The target is a YopX family protein from the Bacillus cereus group.

Target sequence: MFSTVYDIRFKGLSLDGKWFEGLVDFKHVGQTVATFIDKHQVKKDTVGQYIGMDGAKGELLYVGDVVKVEYKEFGKVPAVIEWDRESRSIKLAVYDNVKAIGDKPYDTMTLEGFMDGDLERIGNVHSDADKAVWGA

Starting nanobody binder, numbered sequentially along the chain: QVQLVESGGGLVQPGGSLRLSCAASGSGGLVLLMGWYRQAPGEQRESVASMLYGGKTTYADSVKGRFTISRDNAKNTVALQMNSLKPEDTAVYYCHALILTRKGIREYWGQGTQVTVSS

The two are predicted to dock like this:
Amino acid sequence: MFSTVYDIRFKGLSLDGKWFEGLVDFKHVGQTVATFIDKHQVKKDTVGQYIGMDGAKGELLYVGDVVKVEYKEFGKVPAVIEWDRESRSIKLAVYDNVKAIGDKPYDTMTLEGFMDGDLERIGNVHSDADKAVWGA
Amino acid sequence: QVQLVESGGGLVQPGGSLRLSCAASGSGGLVLLMGWYRQAPGEQRESVASMLYGGKTTYADSVKGRFTISRDNAKNTVALQMNSLKPEDTAVYYCHALILTRKGIREYWGQGTQVTVSS
């Protein structure tokens, strides 16, 4: 029954550019609320939830991660793991190339049929280092 | 669209009680924190009470033992039971929520409800 405690996880990017993973908490600091993951302060706009799936290198995959996926006849293309409000499900927002990330996606794909290890994570939409490589 | 809908404010005599309620409607993500802030005239807004998604509660020292935050599990609703009210509790009370969306954690505020404690 309680074997799923480890399934509730988040990651977020700290002010100095480091990623932290774990449970999220908040502390009131003056008139504002600071966001923490595993006791480290993170930027609230970078927080993403674990999707319940591991990547090709055994890493946990989170909303906001960018993965490579085989897409039709185009070969491997970048896709962003997104929570889709309309369908209330996690989907892959497919892009023509990494430079297009942040614009309108070319297509979306369901996660149906993907297994642990199928998706190779190549970055995250909130990483400043990845943004410098991909543009934006 | 996320909307926070408040109710329950009003005028009460010192020593009285009020119950505030807030419902998060149209939430398109995971509600991580819900709670209450207040702002008295000429003062900065301050946290009063909050409840984390796991049930942990936090209270301002000035209200501890007098105010109780609780969750109505059926509908993403939190309530603030305010007992032993004092004139110092007079303020506009705002519902506050932190909700995880596709753009990260976003902050939402209710319109506010006036609580006046006066003899």
């Amino acid at each position: 029954m309680f074997s799923t405690v480890y399934d509730i996880r988040f990651k977020g990017l700290s002010l100095d550019g480091k990623w932290f993973e774990g449970l999220v908490d908040f502390k009131h600091v003056g008139q504002t609320v600071a966001t923490f993951i595993d006791k480290h302060q993170v930027k609230k706009d970078t927080v993403g939830q674990y999707i319940g799936m591991d990547g090709a290198k055994g890493e946990l995959l989170y909303v906001g991660d960018v993965v490579k996926v085989e897409y039709k006849e185009f070969g491997k293309v970048p896709a962003v793991i997104e929570w889709d409000r309309e369908s209330r499900s996690i989907k892959l927002a497919v892009y023509d190339n990494v430079k297009a990330i942040g614009d309108k996606p070319y297509d979306t794909m369901t996660l149906e049929g993907f297994m642990d290890g199928d998706l190779e994570r190549i970055g995250n939409v909130h990483s400043d280092a990845d943004k410098a490589v991909w543009g934006a | 669209q996320v909307q926070l809908v408040e109710s329950g404010g009003g005028l009460v005599q010192p020593g009285g009680s009020l119950r505030l309620s807030c419902a998060a409607s149209g939430s398109g993500g995971l509600v991580l924190l819900m709670g209450w802030y207040r702002q008295a005239p000429g003062e900065q807004r301050e946290s009063v009470a909050s409840m984390l998604y796991g049930g942990k509660t936090t209270y301002a020292d000035s209200v501890k033992g007098r105010f109780t935050i609780s969750r109505d599990n059926a509908k993403n609703t939190v309530a603030l039971q305010m007992n032993s009210l004092k004139p110092e509790d007079t303020a506009v009370y705002y519902c506050h929520a932190l909700i995880l969306t596709r753009k990260g954690i976003r902050e939402y505020w209710g319109q506010g409800t006036q609580v006046t404690v006066s003899s």

All structures here are computed, and each outcome reflects a prediction about the interface rather than a measured affinity.

## Trial 1

L30F + I105Y gives a large predicted loss against the starting design, the first incumbent. In the binder, L30 of CDR1 rests on target F10, while I105 of CDR3 touches target F26 and V47 and forms a backbone hydrogen bond with target K44. The variant cannot be placed confidently, perhaps because either ring crowds its site.

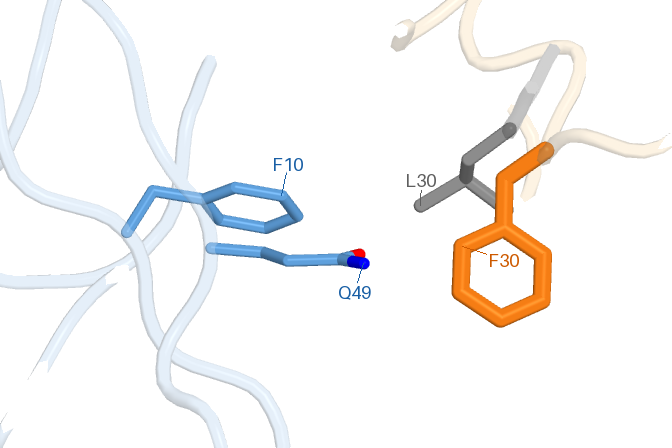
L30F near target F10 and Q49, overlaid on the earlier pose, with the old side chain gray, the new one orange and target residues blue. Throughout, dashed lines are the polar contacts of just the one model drawn; only those that persist from model to model count as bonds in the text.

## Trial 2

G104L brings a large predicted loss. This CDR3 glycine only grazes target K44, D45 and V47, yet replacing it leaves no reliable binding mode. The loop may need glycine's small size or unusual backbone freedom.

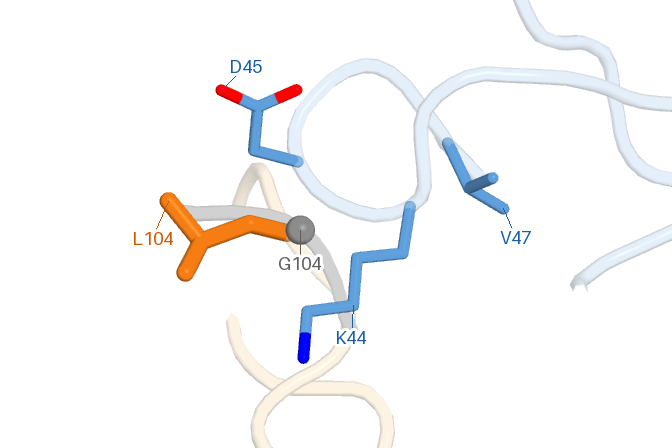
G104L overlaid on the earlier pose, beside target K44, D45 and V47.

## Trial 3

With L52A + Y53F, the predicted loss is large. In CDR2, L52 covers target F26, and Y53 lies against target V24 and hydrogen-bonds to its backbone. The mutations remove nonpolar surface and a hydroxyl, and either change could explain why the pose becomes uncertain.

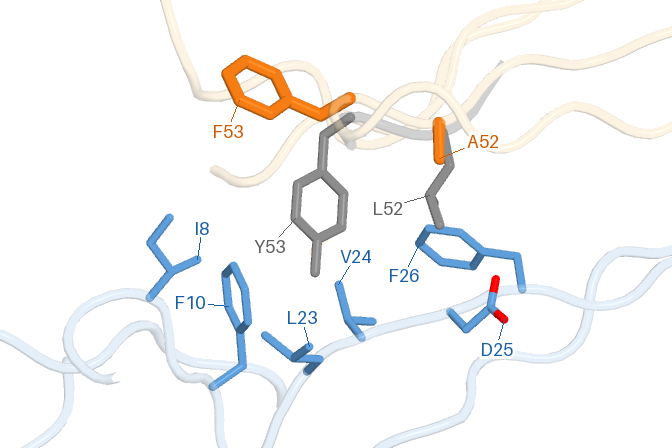
Y53F + L52A overlaid on the earlier pose, near target V24, D25 and F26.

## Trial 4

G28P + L52T + Y53R + R102P produces a large predicted loss. Both CDR2 contact residues change, the salt bridge partner of target E82 disappears, and prolines constrain CDR1 and CDR3. With no trustworthy pose, these effects cannot be separated.

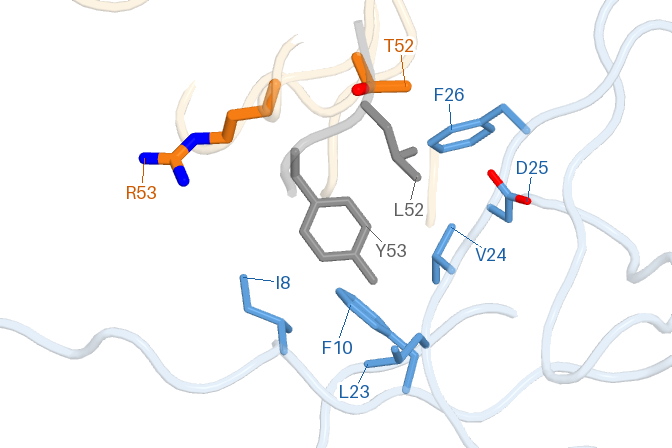
Y53R + L52T near target V24, D25 and F26.

## Trial 5

L32I + L100V results in a large predicted loss and an unresolved pose. The incumbent's L32 touches target F10 and F26, and its L100 touches target F10, V47 and Q49. Both replacements stay hydrophobic but branch closer to the backbone, suggesting that shape or reach matters.

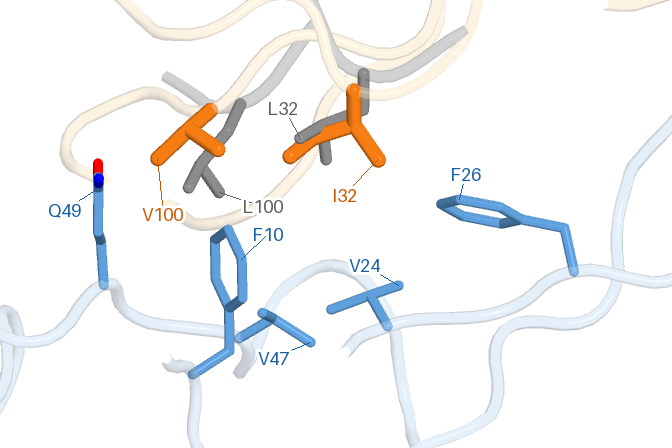
L100V + L32I among target F10, F26, V47 and Q49.

## Trial 6

G26E + L100Q gives a predicted loss, again without a dependable pose. The backbone of binder G26 hydrogen-bonds to target R85, and glutamate might disturb that geometry. Alternatively, the polar amide of Q100 may be poorly suited to nonpolar target F10 and V47.

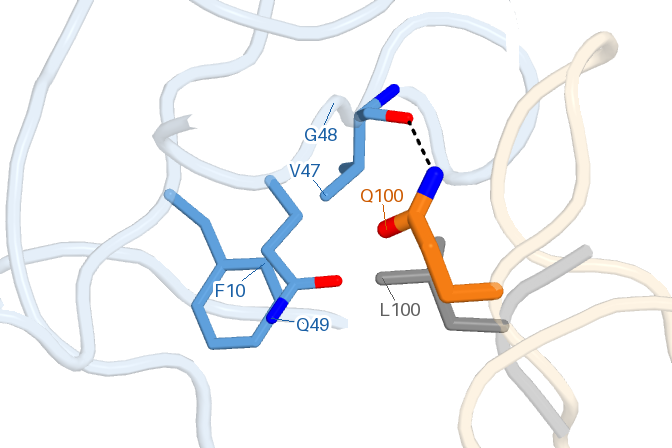
L100Q near target F10, V47 and Q49.

## Trial 7

For L32Y + G104N, the outcome is a large predicted loss, with no convincing placement. Tyrosine adds bulk where leucine meets target F10 and F26. However, losing G104 is already costly in trial 2, so the tyrosine cannot be judged separately.

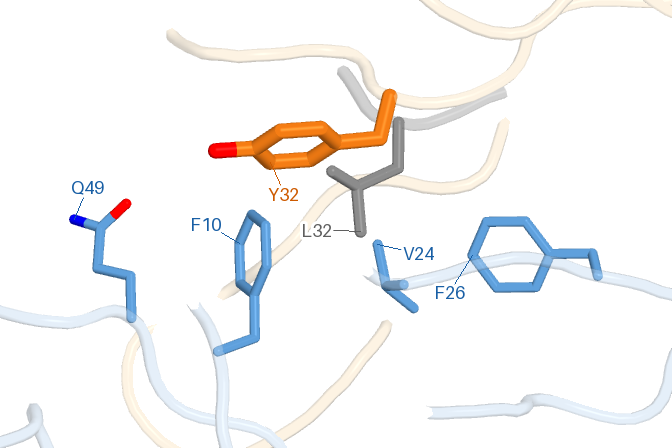
L32Y overlaid on the earlier pose, near target F10, V24 and F26.

## Trial 8

R102Q yields a predicted gain and becomes the incumbent. The CDR3 arginine forms a salt bridge with target E82, whereas glutamine only brushes target W83. The contacts do not explain the gain, but they show that a modelled salt bridge can be dispensable.

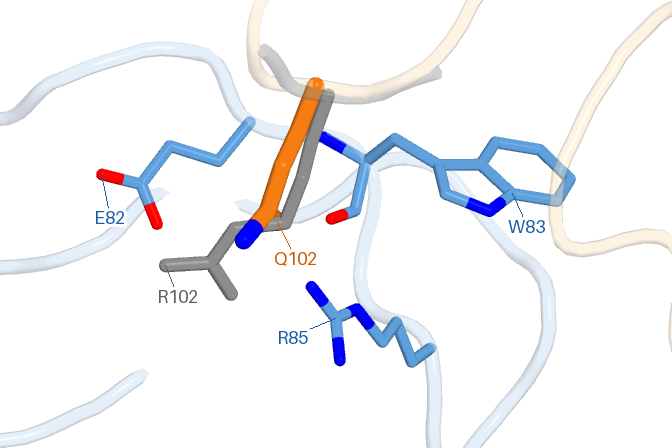
R102Q beside target E82, W83 and R85.

## Trial 9

L33Y + S50A + L98F + G104H leads to a large predicted loss. Binder L33 and L98 both touch target F26, and S50 hydrogen-bonds to target H28. The variant enlarges both leucines, removes the serine hydroxyl and replaces the sensitive glycine. Any of these could account for its uncertain pose.

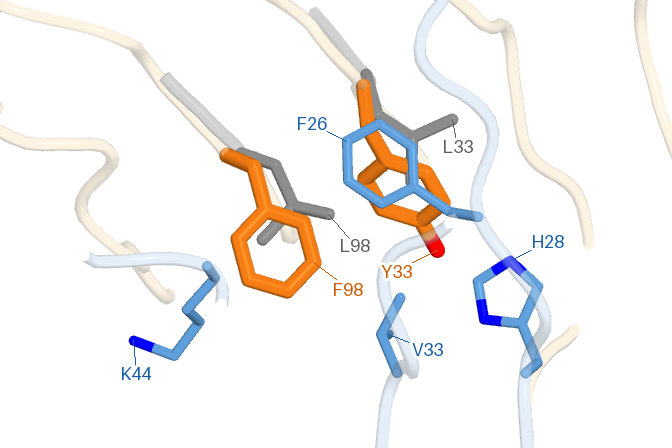
L98F + L33Y overlaid on the earlier pose, near target F26, H28 and V33.

## Trial 10

L98R causes a large predicted loss, and no credible pose emerges. The CDR3 leucine sits against target F26 and V33. A long, charged side chain probably fits poorly between these nonpolar partners.

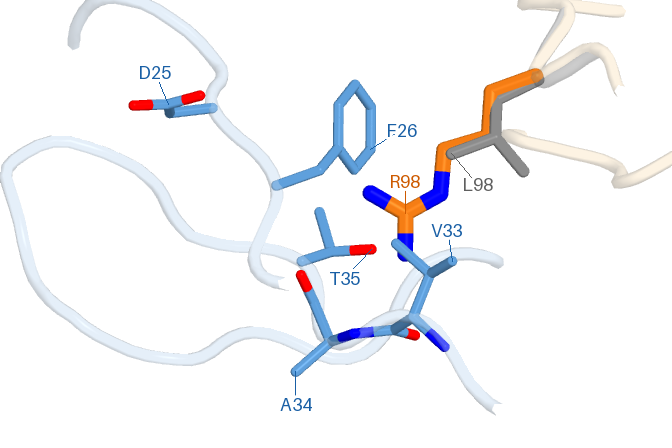
L98R overlaid on the earlier pose, near target F26, V33 and T35.

## Trial 11

L52K + Y53I amounts to a predicted loss. K52 keeps contact with target F26, hydrogen-bonds to the backbone of target V24 and forms a salt bridge with target D25, but binder K56 loses its own bridge to that aspartate. I53 retains only target I8, giving up the tyrosine's contacts with target F10 and V24. The likely net effect is an exchanged salt bridge and less packing.

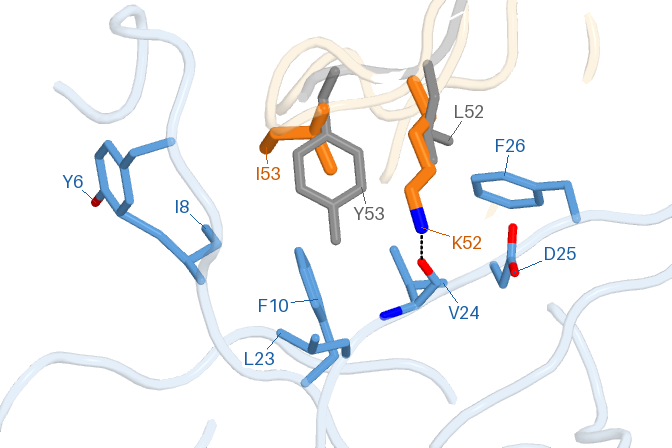
Y53I + L52K among target I8, F10, V24, D25 and F26.

## Trial 12

A large predicted loss follows L33I + S50Y. Isoleucine reshapes the contact with target F26, while tyrosine puts a bulky ring where a small serine hydrogen-bonds to target H28. Crowding is plausible, but the pose is too uncertain to confirm it.

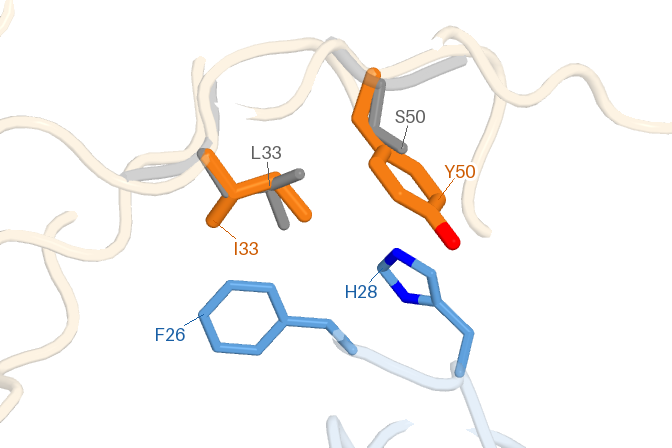
L33I + S50Y near target F26 and H28.

## Trial 13

H96T + L98A delivers a predicted gain, and both mutations are carried forward. A98 still touches target F26 but leaves target V33, and T96 lacks the histidine's marginal contact with that valine. Elsewhere, binder E107 gains packing and a hydrogen bond with target T32, and framework R45 replaces binder Q44 against target Q31. Smaller side chains may let this face settle differently, though neither mutation is tested alone.

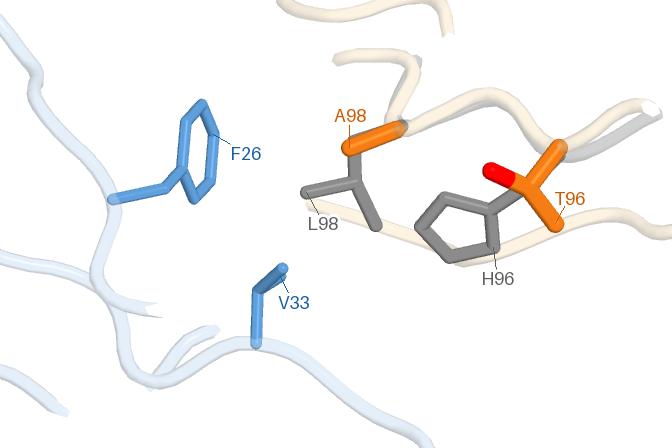
L98A + H96T beside target F26 and V33.

## Trial 14

V31A + T96H + L100Y + K103N gives a predicted gain and becomes the incumbent. Y100 keeps the leucine's contacts with target F10, V47 and Q49, adds target G48 and hydrogen-bonds to the backbone of target Q49. The restored H96 rests on target V33, and binder E107 reaches target K44. Binder positions 31 and 103 contribute little contact before or after, while L30 and Y53 lose some packing. The tyrosine is a plausible contributor, but the gain belongs to all four mutations together.

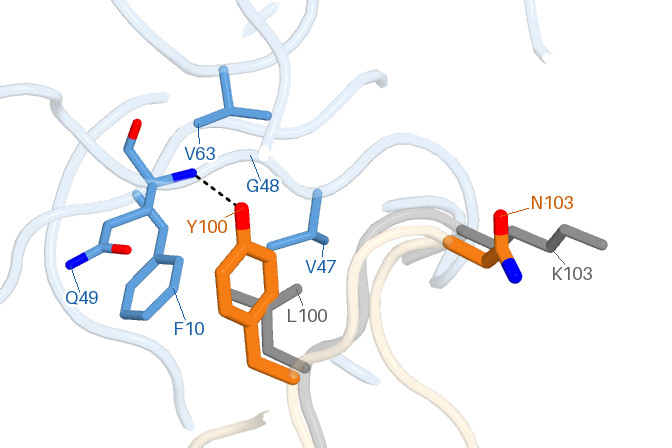
L100Y + K103N, with target F10, V47, G48 and Q49.

## Trial 15

G28E + L33Y + Y53R + G104R incurs a large predicted loss and has no well-defined pose. Binder Y53, now against target V5, becomes charged, L33 grows beside target F26, and two loop glycines disappear. Replacing G104 might be enough by itself.

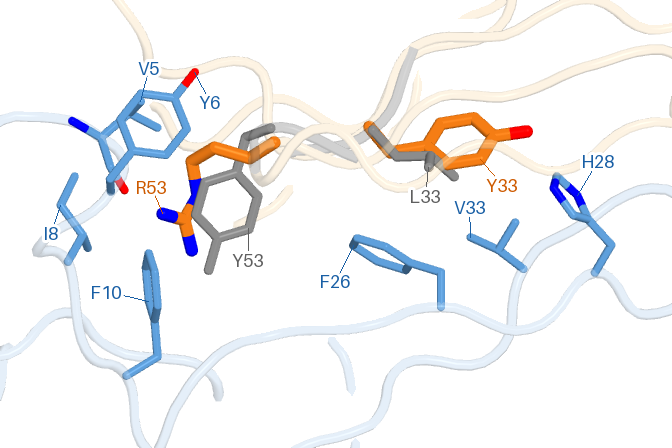
Y53R + L33Y overlaid on the earlier pose, near target V5, I8 and F26.

## Trial 16

L30M + L52Q + G54R + Y100F leaves the prediction essentially unchanged, so the incumbent stays. F100 keeps target F10, G48 and Q49 but loses target V47 and the hydrogen bond. Q52 preserves the leucine's packing and adds a hydrogen bond to target D25, R54 reaches target L23, and M30 remains peripheral. Either the tyrosine hydroxyl matters little or the new contacts compensate for it.

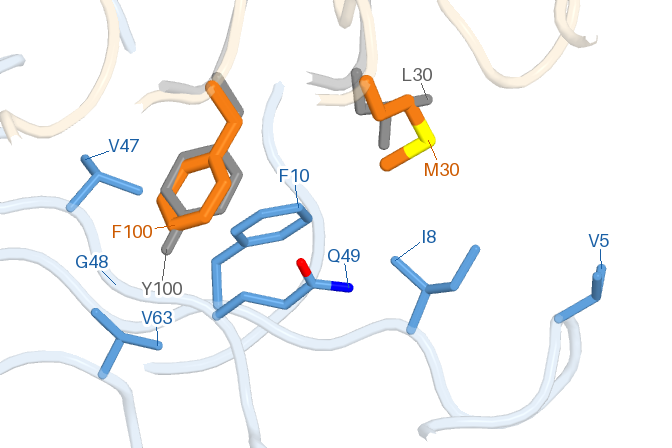
Y100F + L30M near target I8, F10, G48 and Q49.

## Trial 17

L30R + T58I + Q102P + N103G registers a predicted loss. I58 adds packing on target F26 and H28, and P102 keeps the glutamine's contact with target W83, while R30 and G103 contribute little. However, framework Y37 shifts from target H28 toward target T32 and V33, and binder L32 loses target F10. The new packing may come at the expense of established contacts.

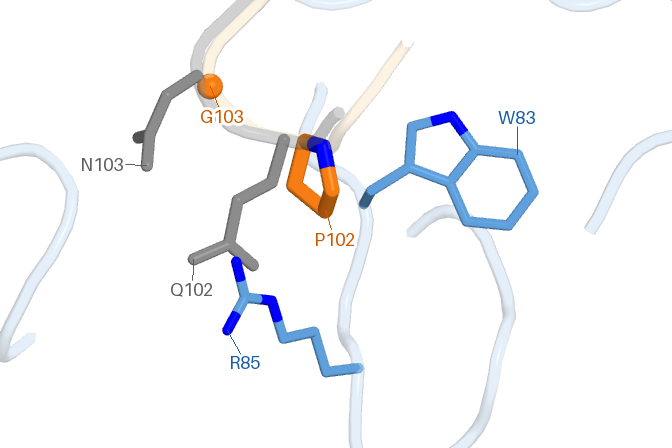
Q102P + N103G beside target W83 and R85.

## Trial 18

L32W produces a large predicted loss, leaving the binder without a reliable placement. The leucine nestles among target F10, V24 and F26, where tryptophan is probably too large. Together with the isoleucine and tyrosine variants, this suggests a site closely matched to leucine.

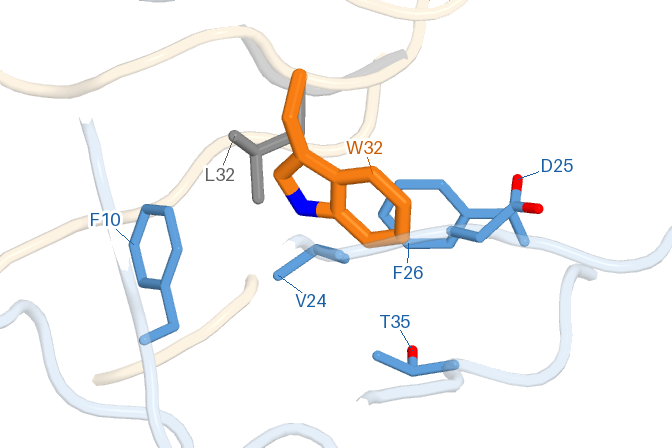
L32W overlaid on the earlier pose, among target F10, V24 and F26.

## What the predictions favor

The best design is the incumbent from trial 14, a large predicted gain over the start with a confidently modelled interface. It carries V31A + L98A + L100Y + R102Q + K103N, with H96 back at its starting identity.

Final sequence: QVQLVESGGGLVQPGGSLRLSCAASGSGGLALLMGWYRQAPGEQRESVASMLYGGKTTYADSVKGRFTISRDNAKNTVALQMNSLKPEDTAVYYCHAAIYTQNGIREYWGQGTQVTVSS

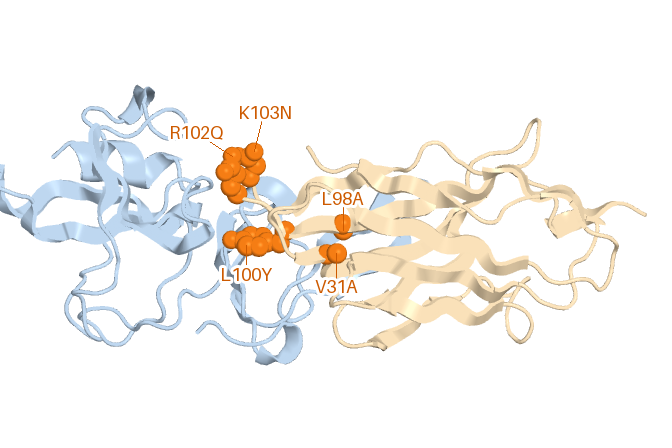
The final complex, with the target pale blue, the binder pale orange and side chains that differ from the start as orange spheres.

The predictions favor close nonpolar packing around target F26, supplied by binder L32, L33, L52, A98 and I105. Leucine is preferred at 32, alanine suits 98, and 52 appears to need some length, since glutamine is tolerated in combination. At binder position 100, an aromatic ring suits the surface formed by target F10, G48 and Q49.

Polar contacts surround this core. Binder Y37, S47 and S50 offer hydroxyls to target H28, K56 pairs with target D25, and E107 engages target T32 and K44, though none of these is tested alone. Neutral glutamine is favored over arginine at binder position 102, near target W83.

The clearest changes to avoid are tryptophan at binder position 32, arginine at 98 and replacement of G104. Replacing binder L33 or Y53 also accompanies a predicted loss every time, although always alongside other mutations.